Designing a nanobody against a TfoX N-terminal domain-containing protein

An arginine stands out at this binding site. It sits on a strand beside a helix rich in alanine and phenylalanine, and three residues of the starting nanobody's CDR3 loop gather around it. It belongs to our target, a TfoX N-terminal domain-containing protein from Pseudomonadota. All structures and binding effects here are computed, and only experiments could confirm them.

Target sequence: MVAKSRKMIEGDVALSHGEELFAQLASFYATPQTEYPVERAKLFGFDCLRINGKVFAKLHNGHLVMKLPANRIEALVDSAQVSAYEHRGRVLKEWGVIESSKDIISLAEEARGFAGN

Starting nanobody: EVQLVESGGGVVQPGGSLRLSCAASGFTLRNYADYWYRQAAGIERELIAAIFNEDRKLYVDSVKGRFTISRDNSENTMYLQMNSLRAEDTGLYYCARFSVRRRRRGGFLEFEPSWGQGTLVTVSS

Here is the predicted structure of the unmutated complex.
Amino acid sequence: MVAKSRKMIEGDVALSHGEELFAQLASFYATPQTEYPVERAKLFGFDCLRINGKVFAKLHNGHLVMKLPANRIEALVDSAQVSAYEHRGRVLKEWGVIESSKDIISLAEEARGFAGN
Amino acid sequence: EVQLVESGGGVVQPGGSLRLSCAASGFTLRNYADYWYRQAAGIERELIAAIFNEDRKLYVDSVKGRFTISRDNSENTMYLQMNSLRAEDTGLYYCARFSVRRRRRGGFLEFEPSWGQGTLVTVSS
Repeated sequence: MVAKSRKMIEGDVALSHGEELFAQLASFYATPQTEYPVERAKLFGFDCLRINGKVFAKLHNGHLVMKLPANRIEALVDSAQVSAYEHRGRVLKEWGVIESSKDIISLAEEARGFAGN
Repeated sequence: EVQLVESGGGVVQPGGSLRLSCAASGFTLRNYADYWYRQAAGIERELIAAIFNEDRKLYVDSVKGRFTISRDNSENTMYLQMNSLRAEDTGLYYCARFSVRRRRRGGFLEFEPSWGQGTLVTVSS
């Protein structure tokens, strides 16, 4: 029996919308960065992006979740670009579920800057 | 299987132009990112340009204003327009495509870049 190595990107398991957004970020941060090396990690079962050991973006149940200042989260929720993130029964004020796909790299750069400082 | 083939390299005088092409075949992919790298003799391969979703582009400083990355999704082809070429641009030029997959439910996303074999650019008098 010949064991096949399956290198089929769209044929293995379908990606959720949040996973598609995370893949866009991972592709951007895979390029060499001279000023801010972003790490991809798996922490507590989450695919994450980190700056200086601090998580600023993660996948949770197929949703892209980002860390941003609370007032920024509030503004983005008001414009329906982000929804509230609840984890273990708590609303986390500095995290938001990303609903809009427009300009996701720019939003991730805000998150990286916030978490890295 | 993902296959990337570069073309359009050649010999050109300083100040000249070339247009490189990178044709992708053997798969249907969501486009996350496409890249151009170059490698001069005795030097590690270096990123020079990238193109992301919504036509966001990135260039290293040494090529900004001279090189333009683009792609045509209808032809599954990426391009690098190189203008105002200099001797230091001589090297082997590779395209790469960022691929992502999940092999198992609940599994970690796997990122696997695919590479072309390269096309040679020589800038000399």

Numbering runs sequentially along each chain, without an antibody scheme. Target residues are always labelled as such, and all others belong to the binder. Each mutant is made from the current lead, the best design so far, and compared with it.

We begin with Arg103Phe in CDR3, where the arginine only grazes target Asp12 and Val13. Against the starting design, the mutant is predicted to bind more weakly. It cannot be placed reliably on the target, so contacts offer no explanation, though a positive charge may suit this acidic neighborhood better than an aromatic ring.

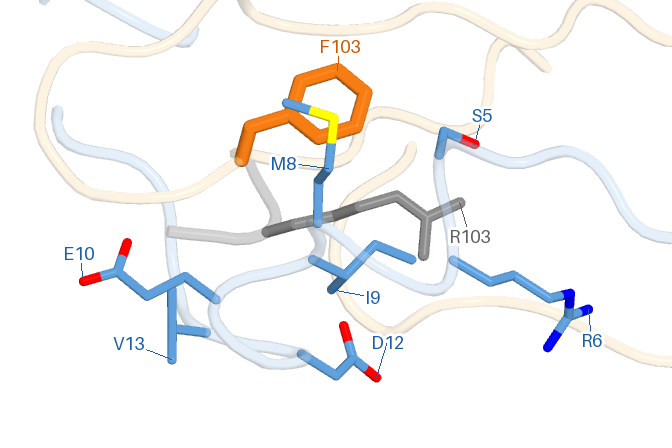
Arg103Phe near target Ile9, Asp12 and Val13, with the old side chain gray, the new one orange and target residues blue. Each close-up shows one of several predicted models, with close polar atoms joined by dashes; the text follows the consensus of the predictions, so the two can differ.

The next mutant pairs Ala33Pro in CDR1 with Glu112Asn in CDR3. Ala33 brushes target Ser27, and Glu112 has no lasting partner. The pair is expected to leave binding as is. Pro33 settles against target Ser27 and Asn112 stays free, while small gains and losses elsewhere appear to cancel. Neither change is kept.

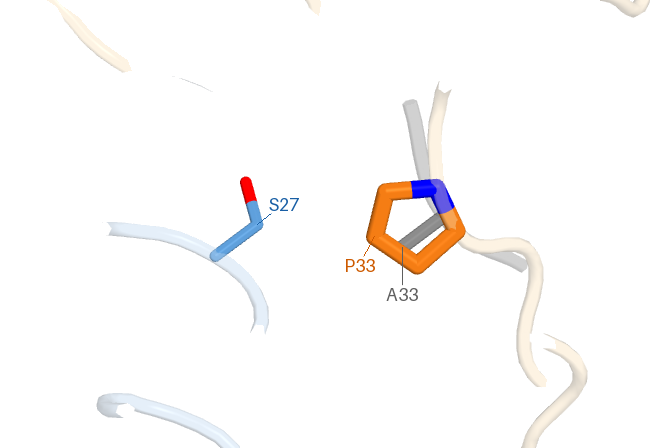
Ala33Pro beside target Ser27.

Tyr32Val replaces a CDR1 ring that lies across target Glu20, Ala23 and Gln24. This mutant's predicted binding is on par with that of the current lead. Valine keeps only the contact with target Ala23, which suggests that the ring's wider reach adds little in this pose. The starting design remains the lead.

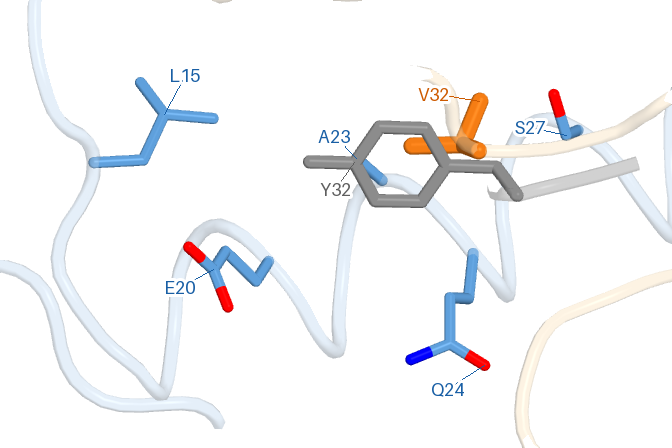
Tyr32Val with target Glu20, Ala23 and Gln24.

Now take Arg102Tyr with Arg103Lys. Arg102 rests on target Val13, hydrogen-bonds to it backbone to backbone, and forms a salt bridge with target Glu19. Arg103 is peripheral. With both changes, the modelled grip is about the same. Tyr102 hardly reaches target Val13, but Lys103 takes over the salt bridge and bonds to the backbone of target Ala14. One positive residue seems to cover for its neighbor. The pair is set aside.

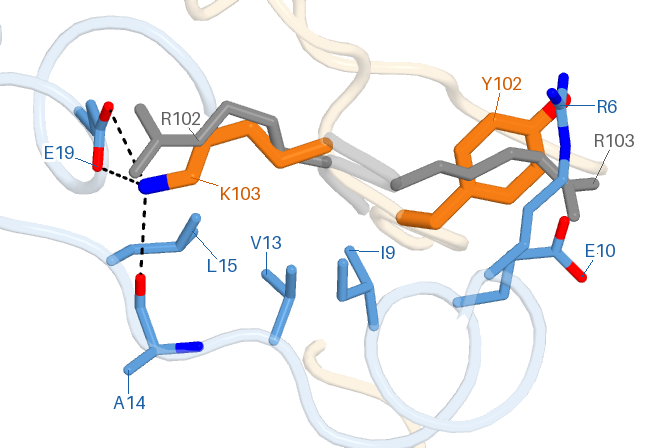
Arg102Tyr and Arg103Lys near target Val13, Ala14 and Glu19.

Arg102Lys changes only the arginine that holds target Val13 and Glu19. Set against the current lead, the mutant is predicted to bind tighter. Lysine preserves the backbone bond and salt bridge and also lies against target Glu19, while Leu109 gains contact with target Leu15. The slimmer side chain probably delivers the same charge with a closer fit. Arg102Lys is carried forward.

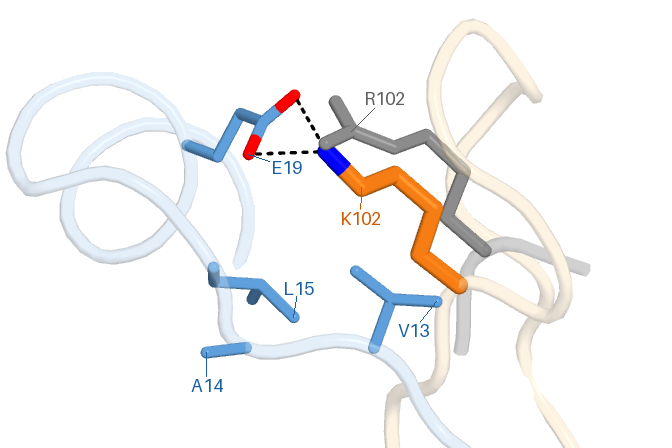
Arg102Lys with target Val13, Leu15 and Glu19.

Next come Glu54Asp in CDR2 and Phe108Thr in CDR3. Glu54 sits near the like charge of target Asp103, and Phe108 leans on target Lys42, Gly45 and Asp47. The pair is expected to improve binding. The shorter Asp54 makes no steady contact, and Thr108 hydrogen-bonds to target Lys42. Reduced repulsion, the new polar bond or both could be responsible. Both changes join the lead.

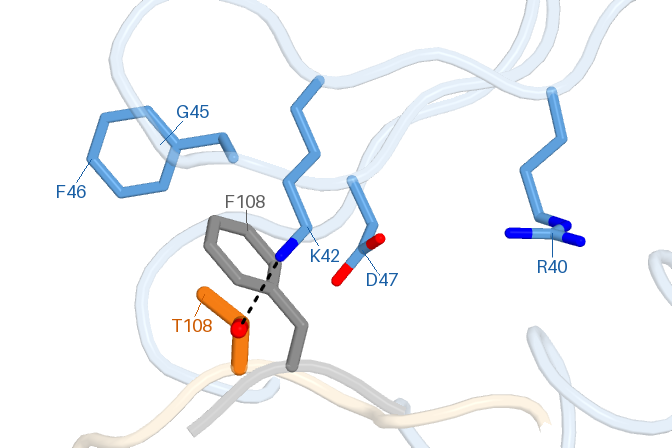
Phe108Thr with target Lys42, Gly45 and Asp47.

Phe111Ile alters a CDR3 residue that touches target Phe22, Ala26 and Arg40, the arginine we began with. The mutant is predicted to show weaker binding than the current lead. Isoleucine reaches only target Arg40, so in this pose it seems too small to span the gap from strand to helix. The lead is unchanged.

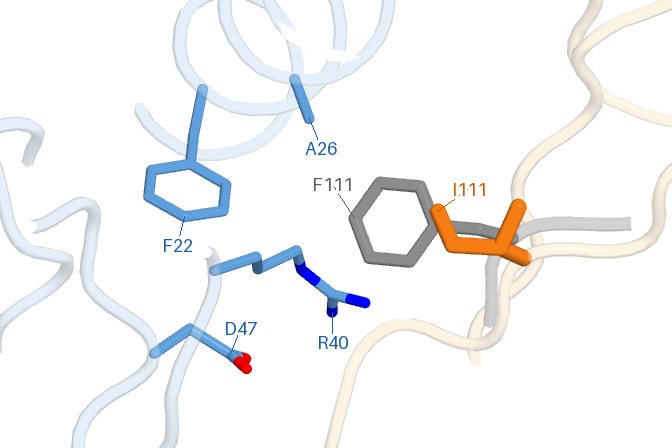
Phe111Ile among target Phe22, Ala26 and Arg40.

Consider Arg56Ile with Arg101Ala. Arg56, in CDR2, forms a salt bridge with target Asp103 and touches target Ile105, while Arg101, in CDR3, pairs with target Asp12. With these changes, the binder is predicted to grip far worse. Neither new residue holds a contact, and Lys102 lets go of target Val13. Removing two charge pairs at once is a likely cause, but we cannot apportion the loss.

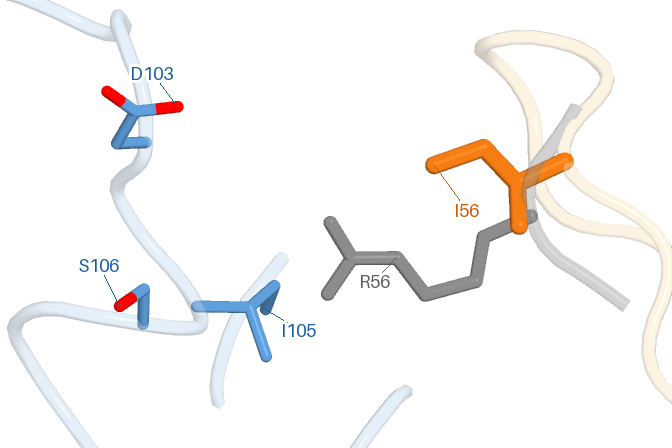
Arg56Ile near target Asp103, Ile105 and Ser106.

Tyr32Val and Phe111Ile now appear together. In the current lead, Tyr32 covers target Ala23 and Gln24, and Phe111 meets target Phe22, Ala26 and Arg40. Compared with that lead, the double mutant is computed to bind tighter. The nanobody shifts: both new side chains touch target Ala23, Val32 keeps target Gln24, and Tyr35 gains hydrogen bonds to target Ser27 and the backbone of target Phe28. Modelled separately, the valine is neutral in the starting design and the isoleucine unfavorable in this lead. Shrinking both rings perhaps permits a seating on the helix that shrinking one does not. Both changes are carried forward.

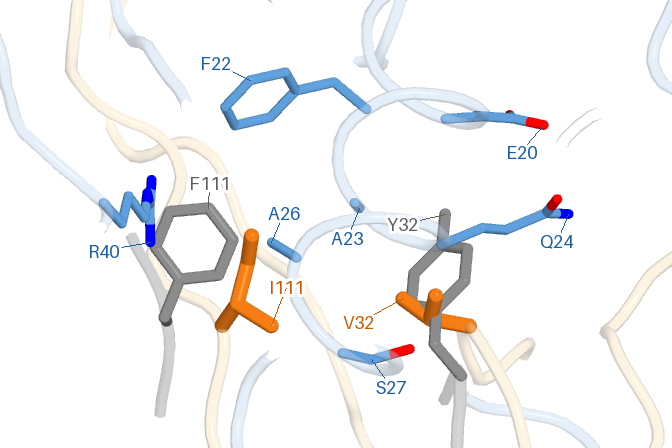
Tyr32Val and Phe111Ile around target Phe22, Ala23, Gln24 and Arg40.

Asn31Ile is combined with Asn53Ser. Asn31, in CDR1, has no stable contact, and Asn53, in CDR2, hydrogen-bonds to target Gln24. Binding is expected to stay as it is. Ile31 remains free, and Ser53 bonds to target Glu20 and Gln24. The pose moves, and new CDR1 contacts apparently offset CDR3 losses, including the Arg101 salt bridge. Neither change is kept.

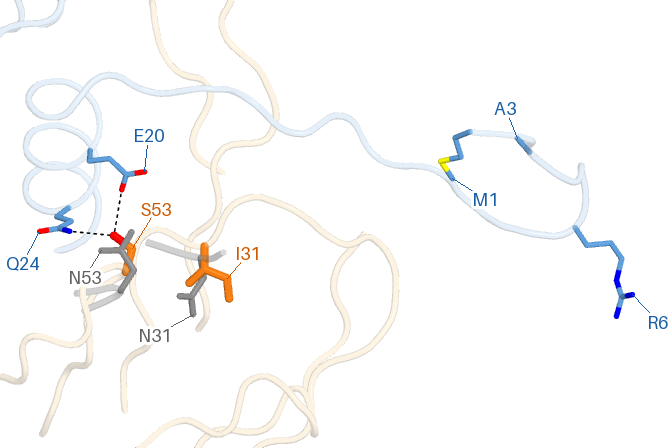
Asn53Ser and Asn31Ile with target Arg6, Glu20 and Gln24.

Arg30Trp and Tyr35Lys both fall in CDR1. Arg30 has no steady partner in the current lead, whereas Tyr35 lies against target Ser27 and Phe28 and bonds to both. This mutant is expected to bind far more weakly. In an altered pose, Trp30 touches target Glu20 and Lys35 bonds to target Thr31. Losing the tyrosine's fit is a plausible cause, although the bulky tryptophan may contribute.

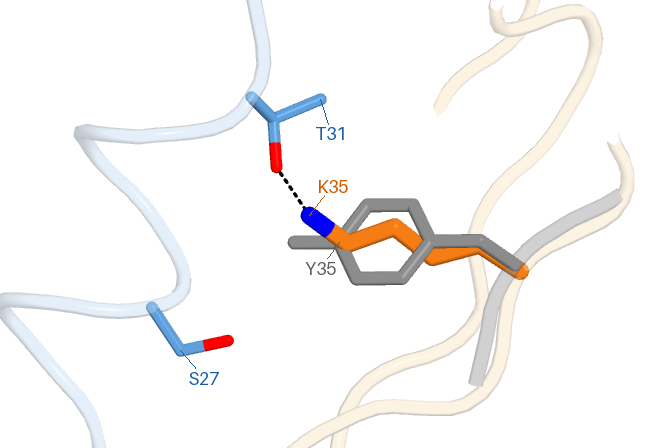
Tyr35Lys with target Ser27 and Thr31, the old binder laid onto the new pose.

Tyr35Val changes that tyrosine alone, at its place on target Ser27 and Phe28. With valine here, the modelled grip is worse. Val35 finds no lasting contact and the nanobody moves. This single change suggests that the position needs the reach of the ring, its hydrogen-bonding hydroxyl, or both. Tyr35 stays.

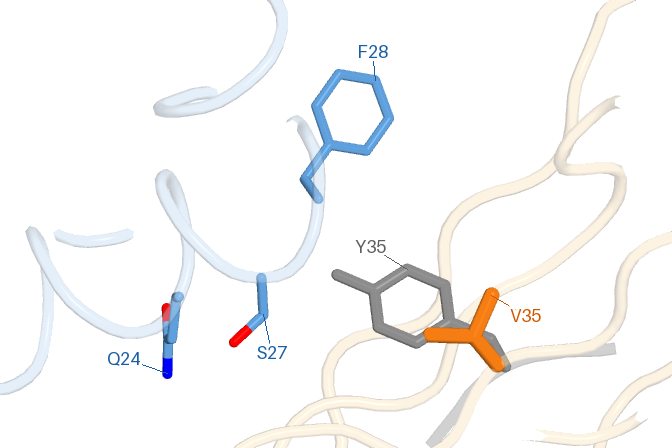
Tyr35Val near target Gln24, Ser27 and Phe28.

Leu109Asn concerns a CDR3 leucine that nestles against target Leu15 and Glu19 while its backbone bonds to target Arg40. Versus the current lead, the mutant is predicted to bind far more weakly. Asparagine merely skims target Val13 and Leu15, the pose changes, and Val100 and Arg101 lose contacts too. Since the two side chains are similar in size, the leucine's hydrophobic character is probably what holds the loop in place.

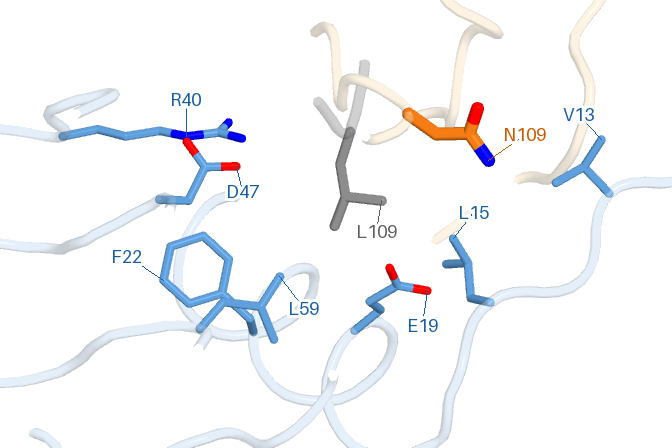
Leu109Asn with target Val13, Leu15, Glu19 and Arg40.

Thr28Ala in CDR1 comes with Phe98Asn in CDR3. Thr28 just reaches target Lys4, and Phe98 lies over target Ser27 and Ala30. The pair is expected to weaken binding greatly. Ala28 has no steady contact, and although Asn98 bonds to target Ser27, the pose shifts and Tyr35 loses its hydrogen bonds. The missing ring looks the likelier cause, but neither change is tested alone.

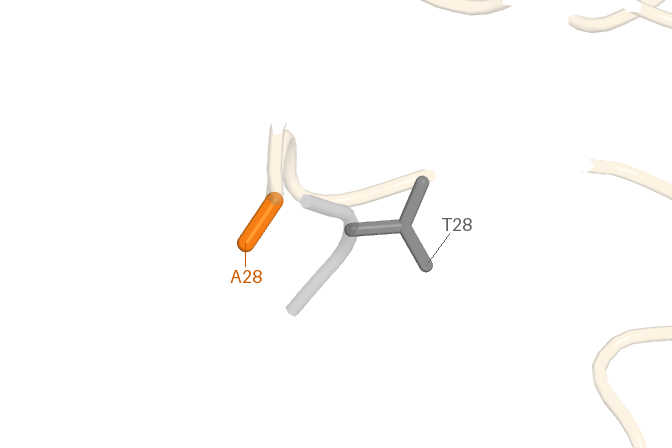
Thr28Ala, with the old binder laid onto the new pose and no target residue close enough to draw.

Leu29Phe enlarges a CDR1 residue that makes no regular contact. The mutant is predicted to bind about as well as the current lead. Phe29 reaches target Ile9, and Arg30 and Asn53 pick up target Glu20. The added contacts bring no evident gain, perhaps because target Ile9 lies in a loop that may be mobile. Leu29 is retained.

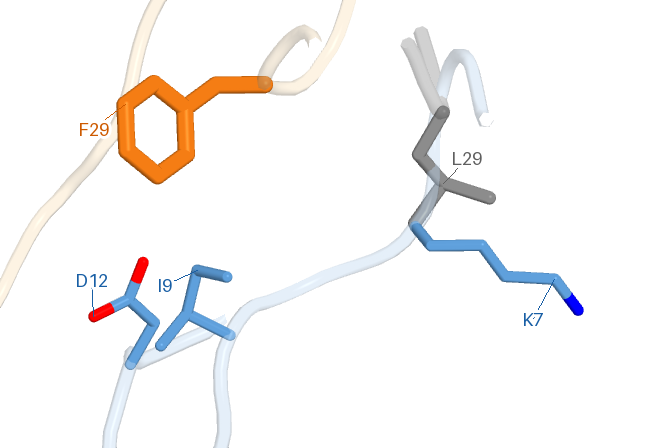
Leu29Phe near target Lys7, Ile9 and Asp12, the old binder laid onto the new pose.

Arg30Met and Phe98His replace the unengaged CDR1 arginine and the ring over target Ser27 and Ala30. With them, the binder is computed to grip far worse. Met30 touches target Leu15, Glu20 and Gln24, but His98 scarcely meets target Ser27, and the shifted pose pulls Tyr35 off target Phe28. Both polar replacements of Phe98 thus accompany a displaced Tyr35, hinting that the rings work together. Still, a role for Arg30 cannot be excluded.

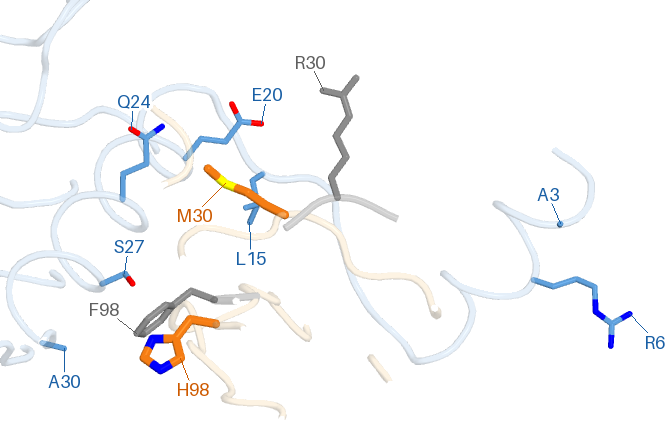
Arg30Met and Phe98His with target Leu15, Glu20, Gln24, Ser27 and Ala30.

Phe52Asp is paired with Arg101Asp. Phe52, in CDR2, rests on target Gln24 and Ile105, while Arg101 touches target Ile9 and pairs with target Asp12. Against the current lead, the mutant is predicted to bind far more weakly. No dependable pose emerges, so we can only reason from chemistry: one carboxylate would face a hydrophobic side chain, and the other a like charge.

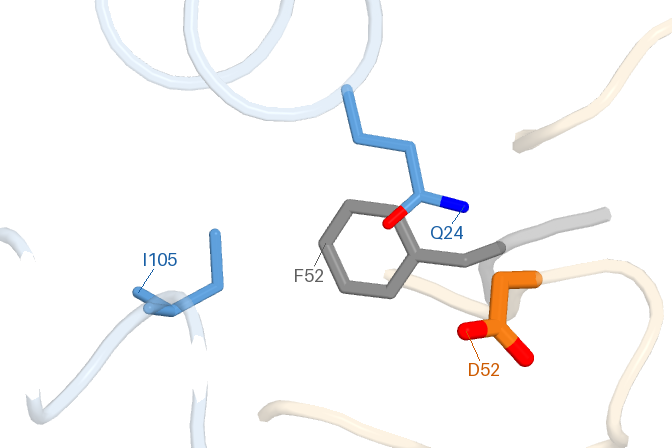
Phe52Asp near target Gln24 and Ile105, the mutant laid onto the earlier design's pose.

The best design overall carries Tyr32Val, Glu54Asp, Arg102Lys, Phe108Thr and Phe111Ile. It is predicted to bind far better than the starting nanobody, and its interface is modelled with confidence.

Final sequence: EVQLVESGGGVVQPGGSLRLSCAASGFTLRNVADYWYRQAAGIERELIAAIFNDDRKLYVDSVKGRFTISRDNSENTMYLQMNSLRAEDTGLYYCARFSVRKRRRGGTLEIEPSWGQGTLVTVSS

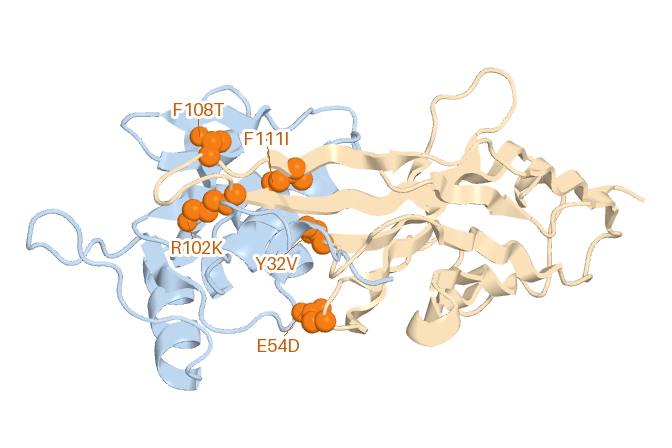
The whole final complex, with the target pale blue, the binder pale orange and the side chains that differ from the start as orange spheres.

What does this target want from a binder? Along its helix, the predictions favor Tyr35 on target Ser27 and Phe28, probably supported by the nonpolar ring of Phe98. Around target Ala23 they favor compact hydrophobic side chains at binder positions 32 and 111, introduced together. In CDR3, the clearest preferences are for hydrophobic Leu109, lying on target Leu15 with its backbone bonded to target Arg40, and for Lys102, holding target Val13 and Glu19.

Paired changes give less direct support to positive residues at 56 and 101, a ring at 52 against target Ile105, a short side chain at 54, and a small hydroxyl-bearing residue at 108 facing target Lys42. In the final pose, Arg56 bonds to target Gln24 and Ser101, so its role there may differ from its earlier salt bridge.

The predictions disfavor polar replacements at 109, and probably at 98 and 52, as well as trimming Tyr35, shrinking Phe111 alone, placing phenylalanine at 103, or removing the charges at 56 and 101 together. Extra contacts at the edge of CDR1 show no predicted benefit, so they are a poor trade for the fit along the helix.